# A Nanobody on a YchJ-like Domain, Residue by Residue

The target is a bacterial protein domain with a YchJ-like, NTF2-like fold, and the binder is a nanobody, a single antibody domain that makes contact largely through three loops, CDR1 to CDR3. No molecule described here was made or assayed: structures and outcomes alike are computed, and every effect on binding is a prediction.

Target sequence: MTVSLCPCLSNKTYQTCCKPFHDGVAFPKTAIELMRSRYSAYVLQLTDYLVLSTHPDKQNRGLKESILQSMKDTQWINLKILKSSLGLEIDKIGKVEFQADYINSNNHETLHEISRFKRHKSNWVYYDGIIMNNP

Starting nanobody sequence: QVQLQESGGGLVQAGGSLRLSCAASGSTEDITAMGWYRQAPGKQRELVAVIGNVQTYYADSVKGRFTISRDNAKNTVYLQMDSLRPEDTAVYYCNATVNSGTRKNYWGQGTQVTVSS

Structure prediction before any mutation:
């Protein structure tokens, strides 16, 4: 029981930030909370959480394997949320634009994505994302 | 604008140790990661280690022998190189990454590390 900061860079401990979401004892109240919880799950390789927090319309037969493959040899080194729209406790949809730096196969790369989030049975879930071109 | 100044290179016998330093100056508050690359004669520049705010990365060839660390108060990154081998001989370059909408990379001029057998 190591007290460590949450990988999502909230400056809270993992135990008070994303762990309750990953354990299923609490649910993100906003799209940004969901996004941060999914980022932490990628860092911690919590594949089942990533499947469960994806909208059912996007949970195709190969989703878990696709997530596992995307984690192979990937080290996440930074996260920066650029902006968001909607996604508050009263909203039914939300968007979050972020940049995440990672190392894959000895290459330092950046994921720049605008992610869409929707409610499914009252809970925020990930729907899809648009990858921004590198300028 | 970020400027990087490396130091600490030199000649060392195989099995020995060196510590590289890289001090960043200028607009350093937007730096999201710092790291070290190296380029041996006749080879392409390759990533050695990166330290960011989430995780630290090491190339497989240096794991367990090299340690990257960061002193945020001094905007300085260090590479402790232990158990050096002749194949570690290269010019080592410091890198700083700034991500504020557009990713930019800044490089030091390099410091030579030579490991004799």
């Amino acid at each position: 029981m190591t007290v460590s900061l949450c990988p999502c860079l909230s400056n809270k401990t993992y135990q008070t930030c994303c762990k309750p979401f990953h354990d299923g004892v609490a649910f993100p109240k906003t799209a940004i909370e969901l996004m941060r919880s999914r980022y932490s799950a990628y860092v911690l390789q919590l594949t089942d959480y990533l499947v469960l927090s994806t909208h059912p319309d996007k949970q195709n037969r190969g989703l878990k394997e696709s997530i596992l493959q995307s984690m192979k040899d990937t080290q996440w080194i930074n996260l920066k949320i650029l902006k968001s729209s909607l996604g508050l406790e009263i909203d039914k949809i939300g968007k979050v634009e972020f940049q995440a730096d990672y190392i894959n196969s000895n290459n330092h790369e950046t994921l720049h994505e605008i992610s869409r989030f929707k409610r499914h049975k009252s809970n925020w879930v990930y729907y899809d994302g648009i990858i921004m071109n590198n300028p | 604008q970020v400027q990087l100044q490396e130091s600490g290179g030199g000649l060392v016998q195989a099995g020995g140790s060196l510590r590289l330093s890289c001090a960043a100056s200028g607009s350093t508050e937007d730096i999201t990661a710092m790291g070290w690359y190296r380029q041996a004669p006749g080879k392409q520049r390759e990533l050695v280690a990166v330290i960011g705010n989430v995780q630290t990365y090491y190339a497989d060839s240096v794991k367990g022998r090299f340690t990257i660390s960061r002193d945020n108060a001094k905007n300085t990154v260090y590479l402790q190189m232990d158990s050096l081998r002749p194949e570690d001989t290269a010019v080592y370059y410091c890198n700083a990454t700034v991500n504020s909408g557009t990713r930019k990379n800044y490089w030091g001029q390099g410091t030579q590390v030579t490991v004799s057998s």

Residues are numbered sequentially along each chain. The target's site is a mostly stranded surface. Hydrophobic residues L9, Y39, V43, W76, I77 and I103 share it with polar N78, Q99 and N106 and with K80, D101 and H108. In the starting model, the binder's CDR2 ran along target residues W76 to N78, CDR3 lay near Q99 and H108, and T32 in CDR1 met N78 and D101. Each trial below changed the working design, and a substitution was carried forward only if it was predicted to improve binding.

## Trial 1: N53→T with R103→H

Binder N53, in CDR2, packed on target L9 and N78, paired backbone to backbone with I77, and hydrogen-bonded to N78. Binder R103, in CDR3, packed on target H108 and hydrogen-bonded to its side chain and backbone. Threonine and histidine are both shorter than the residues they replaced.

With N53→T and R103→H made together, the binder was predicted to bind the target far worse, and the starting design remained the working design. The model settled on no reliable placement, so the new contacts are unknown. Lost reach is a possible reason, but the pair cannot be separated.

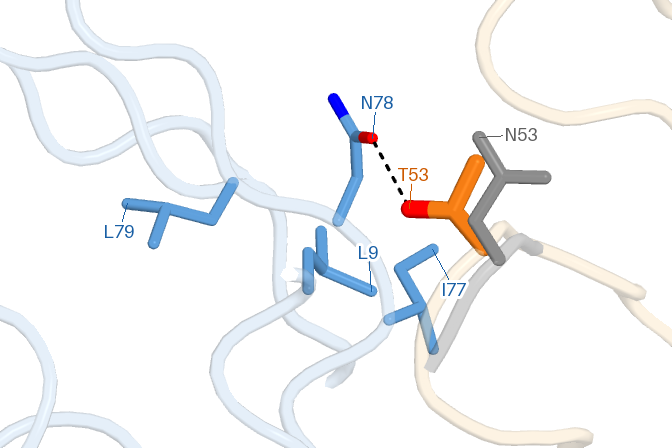
N53→T, with the old side chain in gray, the new one in orange and target residues L9, I77, N78 and L79 in blue. Only one of the repeated predictions is pictured each time, with dashes for its possible hydrogen bonds; the text goes by what most predictions agree on, which may be fewer bonds.

## Trial 2: G101→N

Binder G101, in CDR3, has no side chain and gave one backbone hydrogen bond to target Q99. Asparagine added a polar side chain.

When G101→N was introduced, the predicted complex was about as tight as before, and the substitution was not carried forward. N101 held no steady contact, but the backbone of neighboring S100 now bonded to target Q99, which may have made up for the loss. In CDR2, the backbone pairing of Q55 shifted from target W76 to I77.

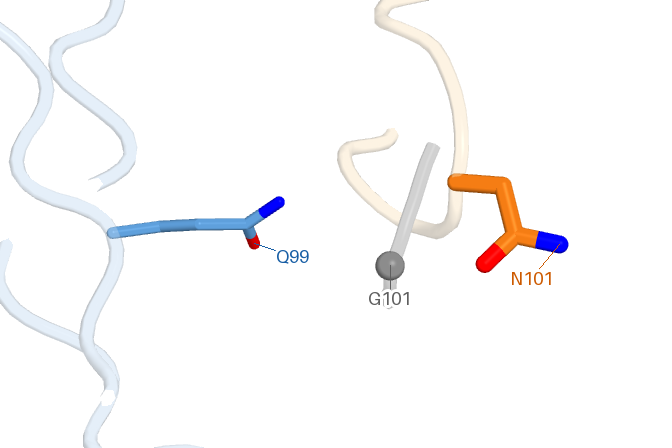
G101→N beside target residue Q99.

## Trial 3: Y57→I

Binder Y57, in CDR2, packed on target I103 and N106 and hydrogen-bonded to N106. Isoleucine is hydrophobic too, but has neither ring nor hydroxyl.

Predicted affinity of the binder for the target following Y57→I, with the working design as reference, decreased greatly; Y57 stayed. No dependable pose emerged to show the new contacts. Isoleucine's side chain cannot hydrogen-bond to N106, which probably contributed.

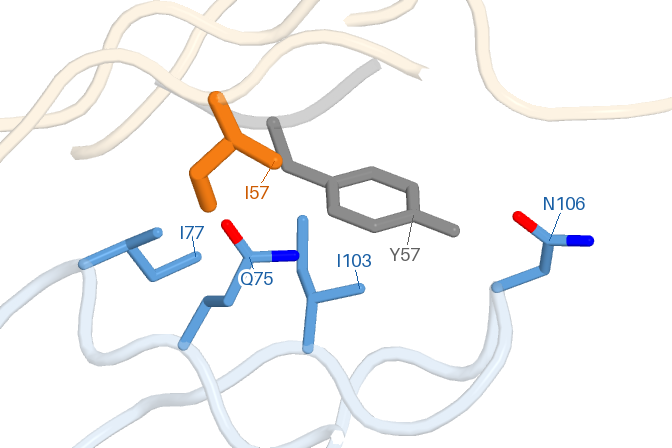
Y57→I near target residues Q75, I77, I103 and N106.

## Trial 4: G52→E

Binder G52, in CDR2, only grazed target I77. Glutamate put a long, negatively charged side chain there.

With G52→E made, the binder was predicted to bind the target far worse, so glycine was kept. The variant's own placement was uncertain. The likeliest inference is that the model had little room for a side chain at this point.

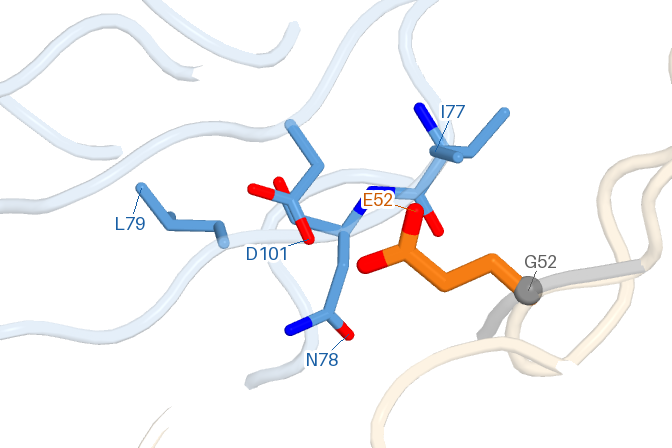
G52→E, laid onto the earlier design's pose, near target residues I77, N78, L79 and D101.

## Trial 5: G52→Y

The same glycine, with its slight touch on target I77, was next exchanged for tyrosine, which is bulky and aromatic but uncharged.

When G52→Y was introduced, the complex with the target was predicted to be far weaker, and the working design was unchanged. Again the contacts could not be read with confidence. Size would account for this result without any appeal to charge.

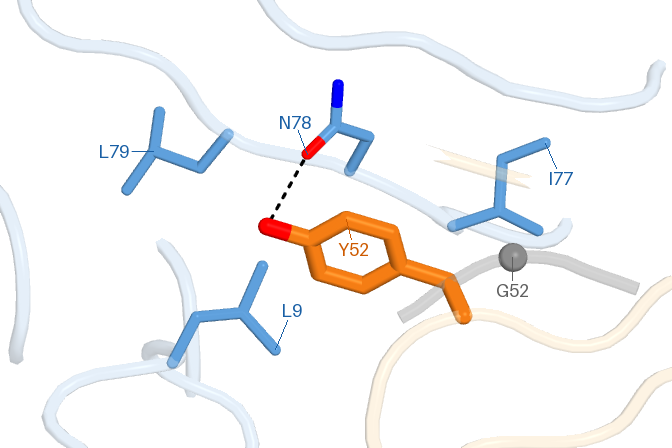
G52→Y near target residues L9, I77, N78 and L79.

## Trial 6: Q55→V

Binder Q55, in CDR2, packed on target V43 and W76. It also bonded to W76 twice, pairing backbone to backbone and reaching the W76 backbone with its side chain. Valine offered a smaller, purely hydrophobic side chain.

Predicted affinity following Q55→V, with the working design as reference, fell sharply, and Q55 was retained. The model gave no trustworthy view of V55. Valine's side chain cannot form hydrogen bonds, so the loss of that link to W76 is a plausible cause.

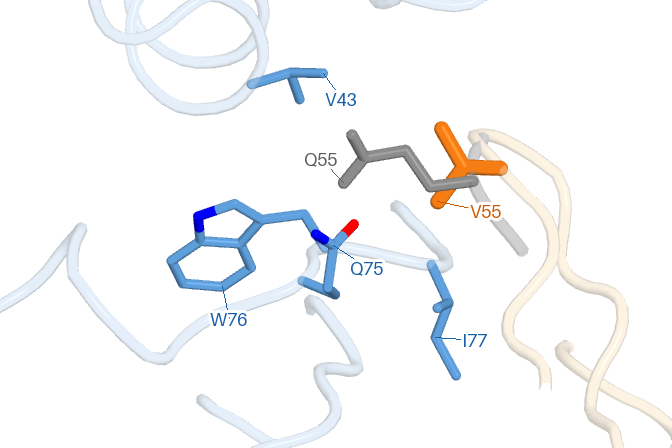
Q55→V near target residues V43, Q75, W76 and I77.

## Trial 7: V50→T with G52→N

Binder V50, in CDR2, packed on target I77 and I103, both hydrophobic, while G52 scarcely met I77. Threonine is similar in size to valine but more polar, and asparagine gave position 52 a side chain.

With V50→T and G52→N in place, the binder was predicted to bind the target far worse, and neither was kept. No firm pose was available. A polar group facing the isoleucines and added bulk at position 52 could each have hurt, and this trial cannot divide the blame.

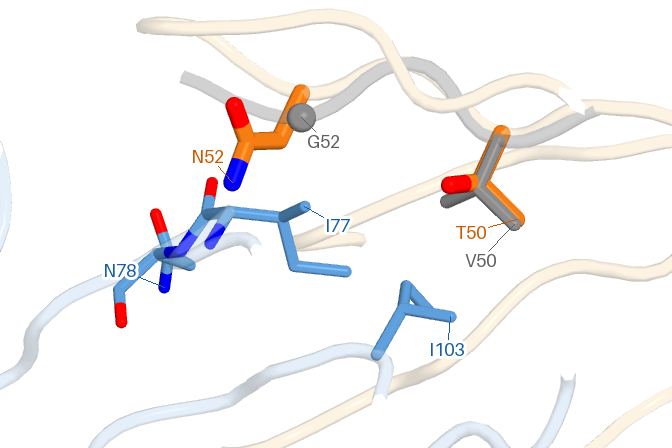
V50→T and G52→N, laid onto the earlier design's pose, near target residues I77, N78 and I103.

## Trial 8: V54→Y

Binder V54, in CDR2, packed on target L9, Y39, V43, W76, I77 and N78, and paired backbone to backbone with I77. Tyrosine is much larger and carries a hydroxyl.

When V54→Y was introduced, the predicted complex was far weaker, and valine stayed. The new contacts were left unresolved. With so many target residues already around V54, the larger ring may simply not have fitted.

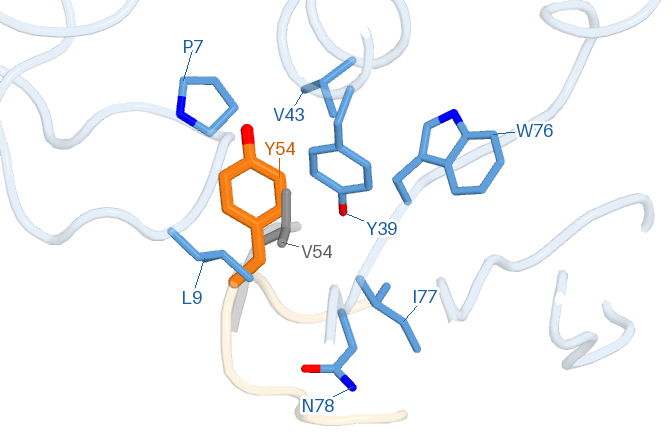
V54→Y among target residues P7, L9, Y39, V43, W76, I77 and N78.

## Trial 9: R103→G

Binder R103 was tested alone here. Its side chain packed on target H108 and hydrogen-bonded to that residue's side chain and backbone; glycine removed it entirely.

Predicted affinity following R103→G, with the working design as reference, decreased plainly, though not drastically, and R103 was kept. The pose was too uncertain to list contacts. Glycine has no side chain with which to replace those bonds, which fits the decline.

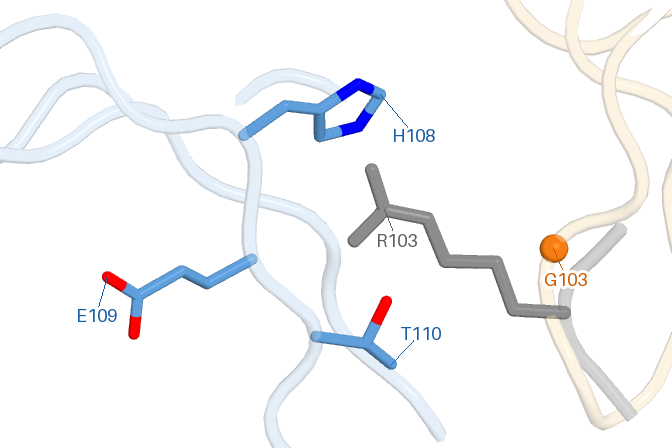
R103→G near target residues H108, E109 and T110.

## Trial 10: G52→R

Binder G52, still barely touching target I77, was now replaced by arginine, long and positively charged.

With G52→R made, the binder was predicted to bind the target far worse, and the glycine remained. No settled placement was found. Negative, neutral and positive side chains had now each fared badly alone at position 52, which points to bulk more than charge.

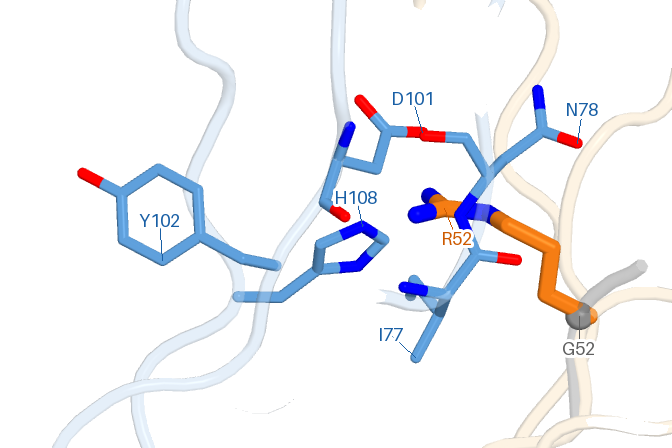
G52→R, laid onto the earlier design's pose, near target residues I77, N78, D101, Y102 and H108.

## Trial 11: E29→D with T56→M

Binder E29, in CDR1, had no steady target contact, and T56, in CDR2, just brushed target Q75. Aspartate kept the negative charge on a shorter side chain; methionine was longer and more hydrophobic.

When E29→D and T56→M were introduced, the predicted complex was tighter, and both were carried forward. Neither new residue gained a firm contact. Elsewhere, the N53 side chain now bonded to the backbone of target L79, while T32 lost its packing on N78, V54 on W76 and Q55 on V43. These contacts do not explain the gain, and the two substitutions were not tested apart.

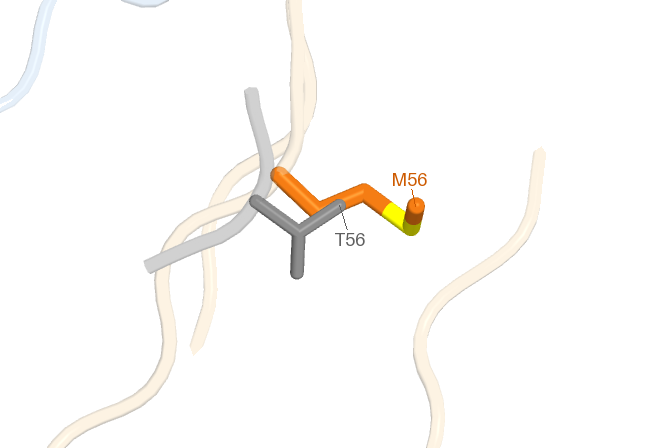
T56→M, with no target residue close enough to be drawn.

## Trial 12: T32→S with G52→M

In the new working design, binder T32 hydrogen-bonded to target D101, and G52 lightly touched I77 and N78. Serine kept the hydroxyl but lost a methyl group; methionine added a long, flexible side chain.

Predicted affinity following T32→S and G52→M, with the working design as reference, dropped heavily, and neither was adopted. The new contacts could not be determined. Bulk at position 52 is a reasonable suspect, but the effect of T32→S was not isolated.

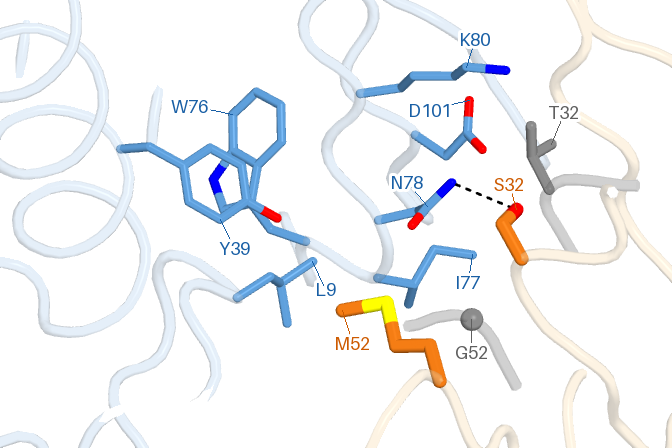
G52→M and T32→S near target residues L9, Y39, W76, I77, N78, K80 and D101.

## Trial 13: T32→D

Binder T32, hydrogen-bonded to target D101, was changed alone, to negatively charged aspartate.

With T32→D made, the binder was predicted to bind the target far better, and D32 joined the working design. It formed a salt bridge with target K80, packed on it, and hydrogen-bonded to N78 through both backbone and side chain. The bond to D101 was gone. Attraction between opposite charges on D32 and K80 is the likely reason.

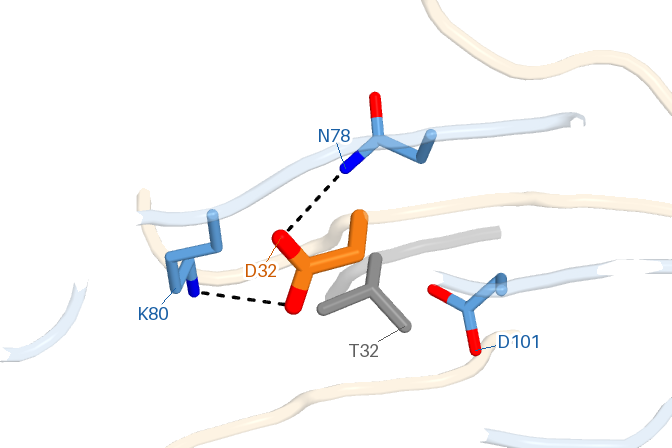
T32→D near target residues N78, K80 and D101.

## Trial 14: A33→V with Y58→N

Binder A33, in CDR1, hardly touched target I77 and H108, and Y58, in CDR2, had no steady contact. Valine is larger and more hydrophobic than alanine; asparagine is smaller and more polar than tyrosine.

When A33→V and Y58→N were introduced, the predicted complex was tighter, and both were carried forward. V33 now packed on target I77, N78, D101 and H108, while N58 still touched nothing steadily. D32 lost its hydrogen bonds to N78 but kept the K80 salt bridge. The added packing by V33 may have helped, though a share from Y58→N cannot be excluded.

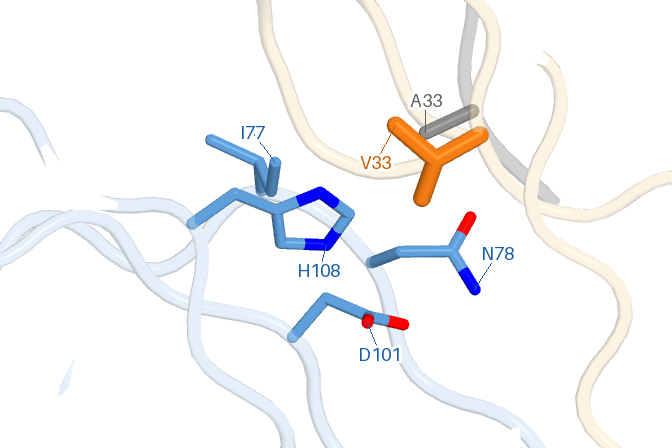
A33→V near target residues I77, N78, D101 and H108.

## Trial 15: N53→S with N99→L

Binder N53 now packed on target L9 and N78, paired with the I77 backbone, and bonded to N78 through its backbone and to the L79 backbone through its side chain. Binder N99, in CDR3, gave K80 a backbone hydrogen bond, packed on Q99 and hydrogen-bonded to D101. Serine is shorter than asparagine, and leucine is hydrophobic.

Predicted affinity following N53→S and N99→L, with the working design as reference, fell steeply, and both were rejected. S53 kept only the backbone bond to N78. L99 kept its backbone bond to K80 and packed on K80, Q99 and D101, but lost the hydrogen bond to D101. Lost polar contacts probably mattered, without showing which position mattered more.

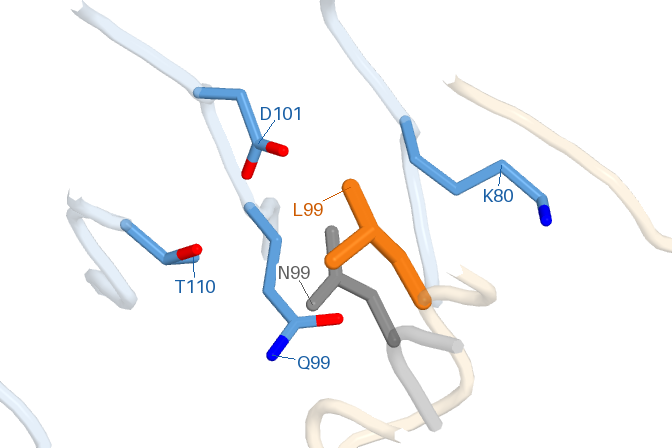
N99→L near target residues K80, Q99, D101 and T110.

## The final design

The best design overall was the one reached in Trial 14, carrying E29→D, T56→M, T32→D, A33→V and Y58→N. It was predicted to bind far better than the starting nanobody.

Final nanobody sequence: QVQLQESGGGLVQAGGSLRLSCAASGSTDDIDVMGWYRQAPGKQRELVAVIGNVQMYNADSVKGRFTISRDNAKNTVYLQMDSLRPEDTAVYYCNATVNSGTRKNYWGQGTQVTVSS

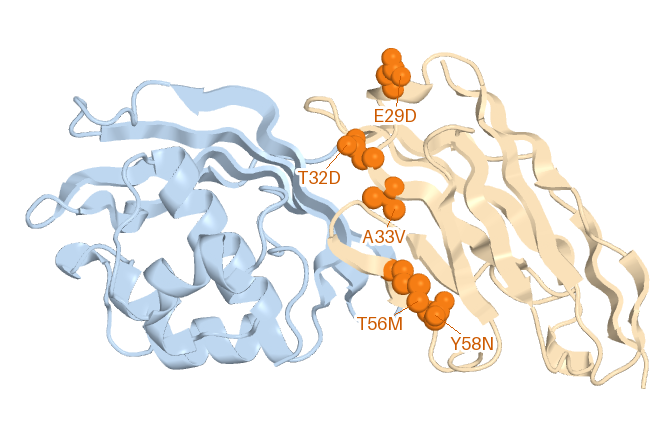
The whole final complex, with the target in pale blue, the binder in pale orange and the side chains that differ from the start as orange spheres.

## What this target wants from a binder

The predictions favor a negative charge at binder position 32, where aspartate can pair with target K80; this was the clearest single gain. At position 33 they lean toward a modest hydrophobic residue such as valine, although that evidence came with a second substitution.

CDR2 carries much of the interface. The predictions favor glycine at 52, since every replacement tried there, alone or paired, coincided with a large loss. They also favor valine over bulky tyrosine at 54, glutamine over valine at 55, and tyrosine over isoleucine at 57. Asparagine at 53 and valine at 50 look worth keeping, but were only tested alongside other changes.

In CDR3, arginine at 103 suits target H108 better than glycine does, and asparagine at 99 is a cautious choice for reaching D101. Position 101 seems more forgiving, as asparagine there made little difference. What to avoid, on these predictions, is bulk at 52 or 54 and the loss of hydrogen-bonding side chains at 55 and 57.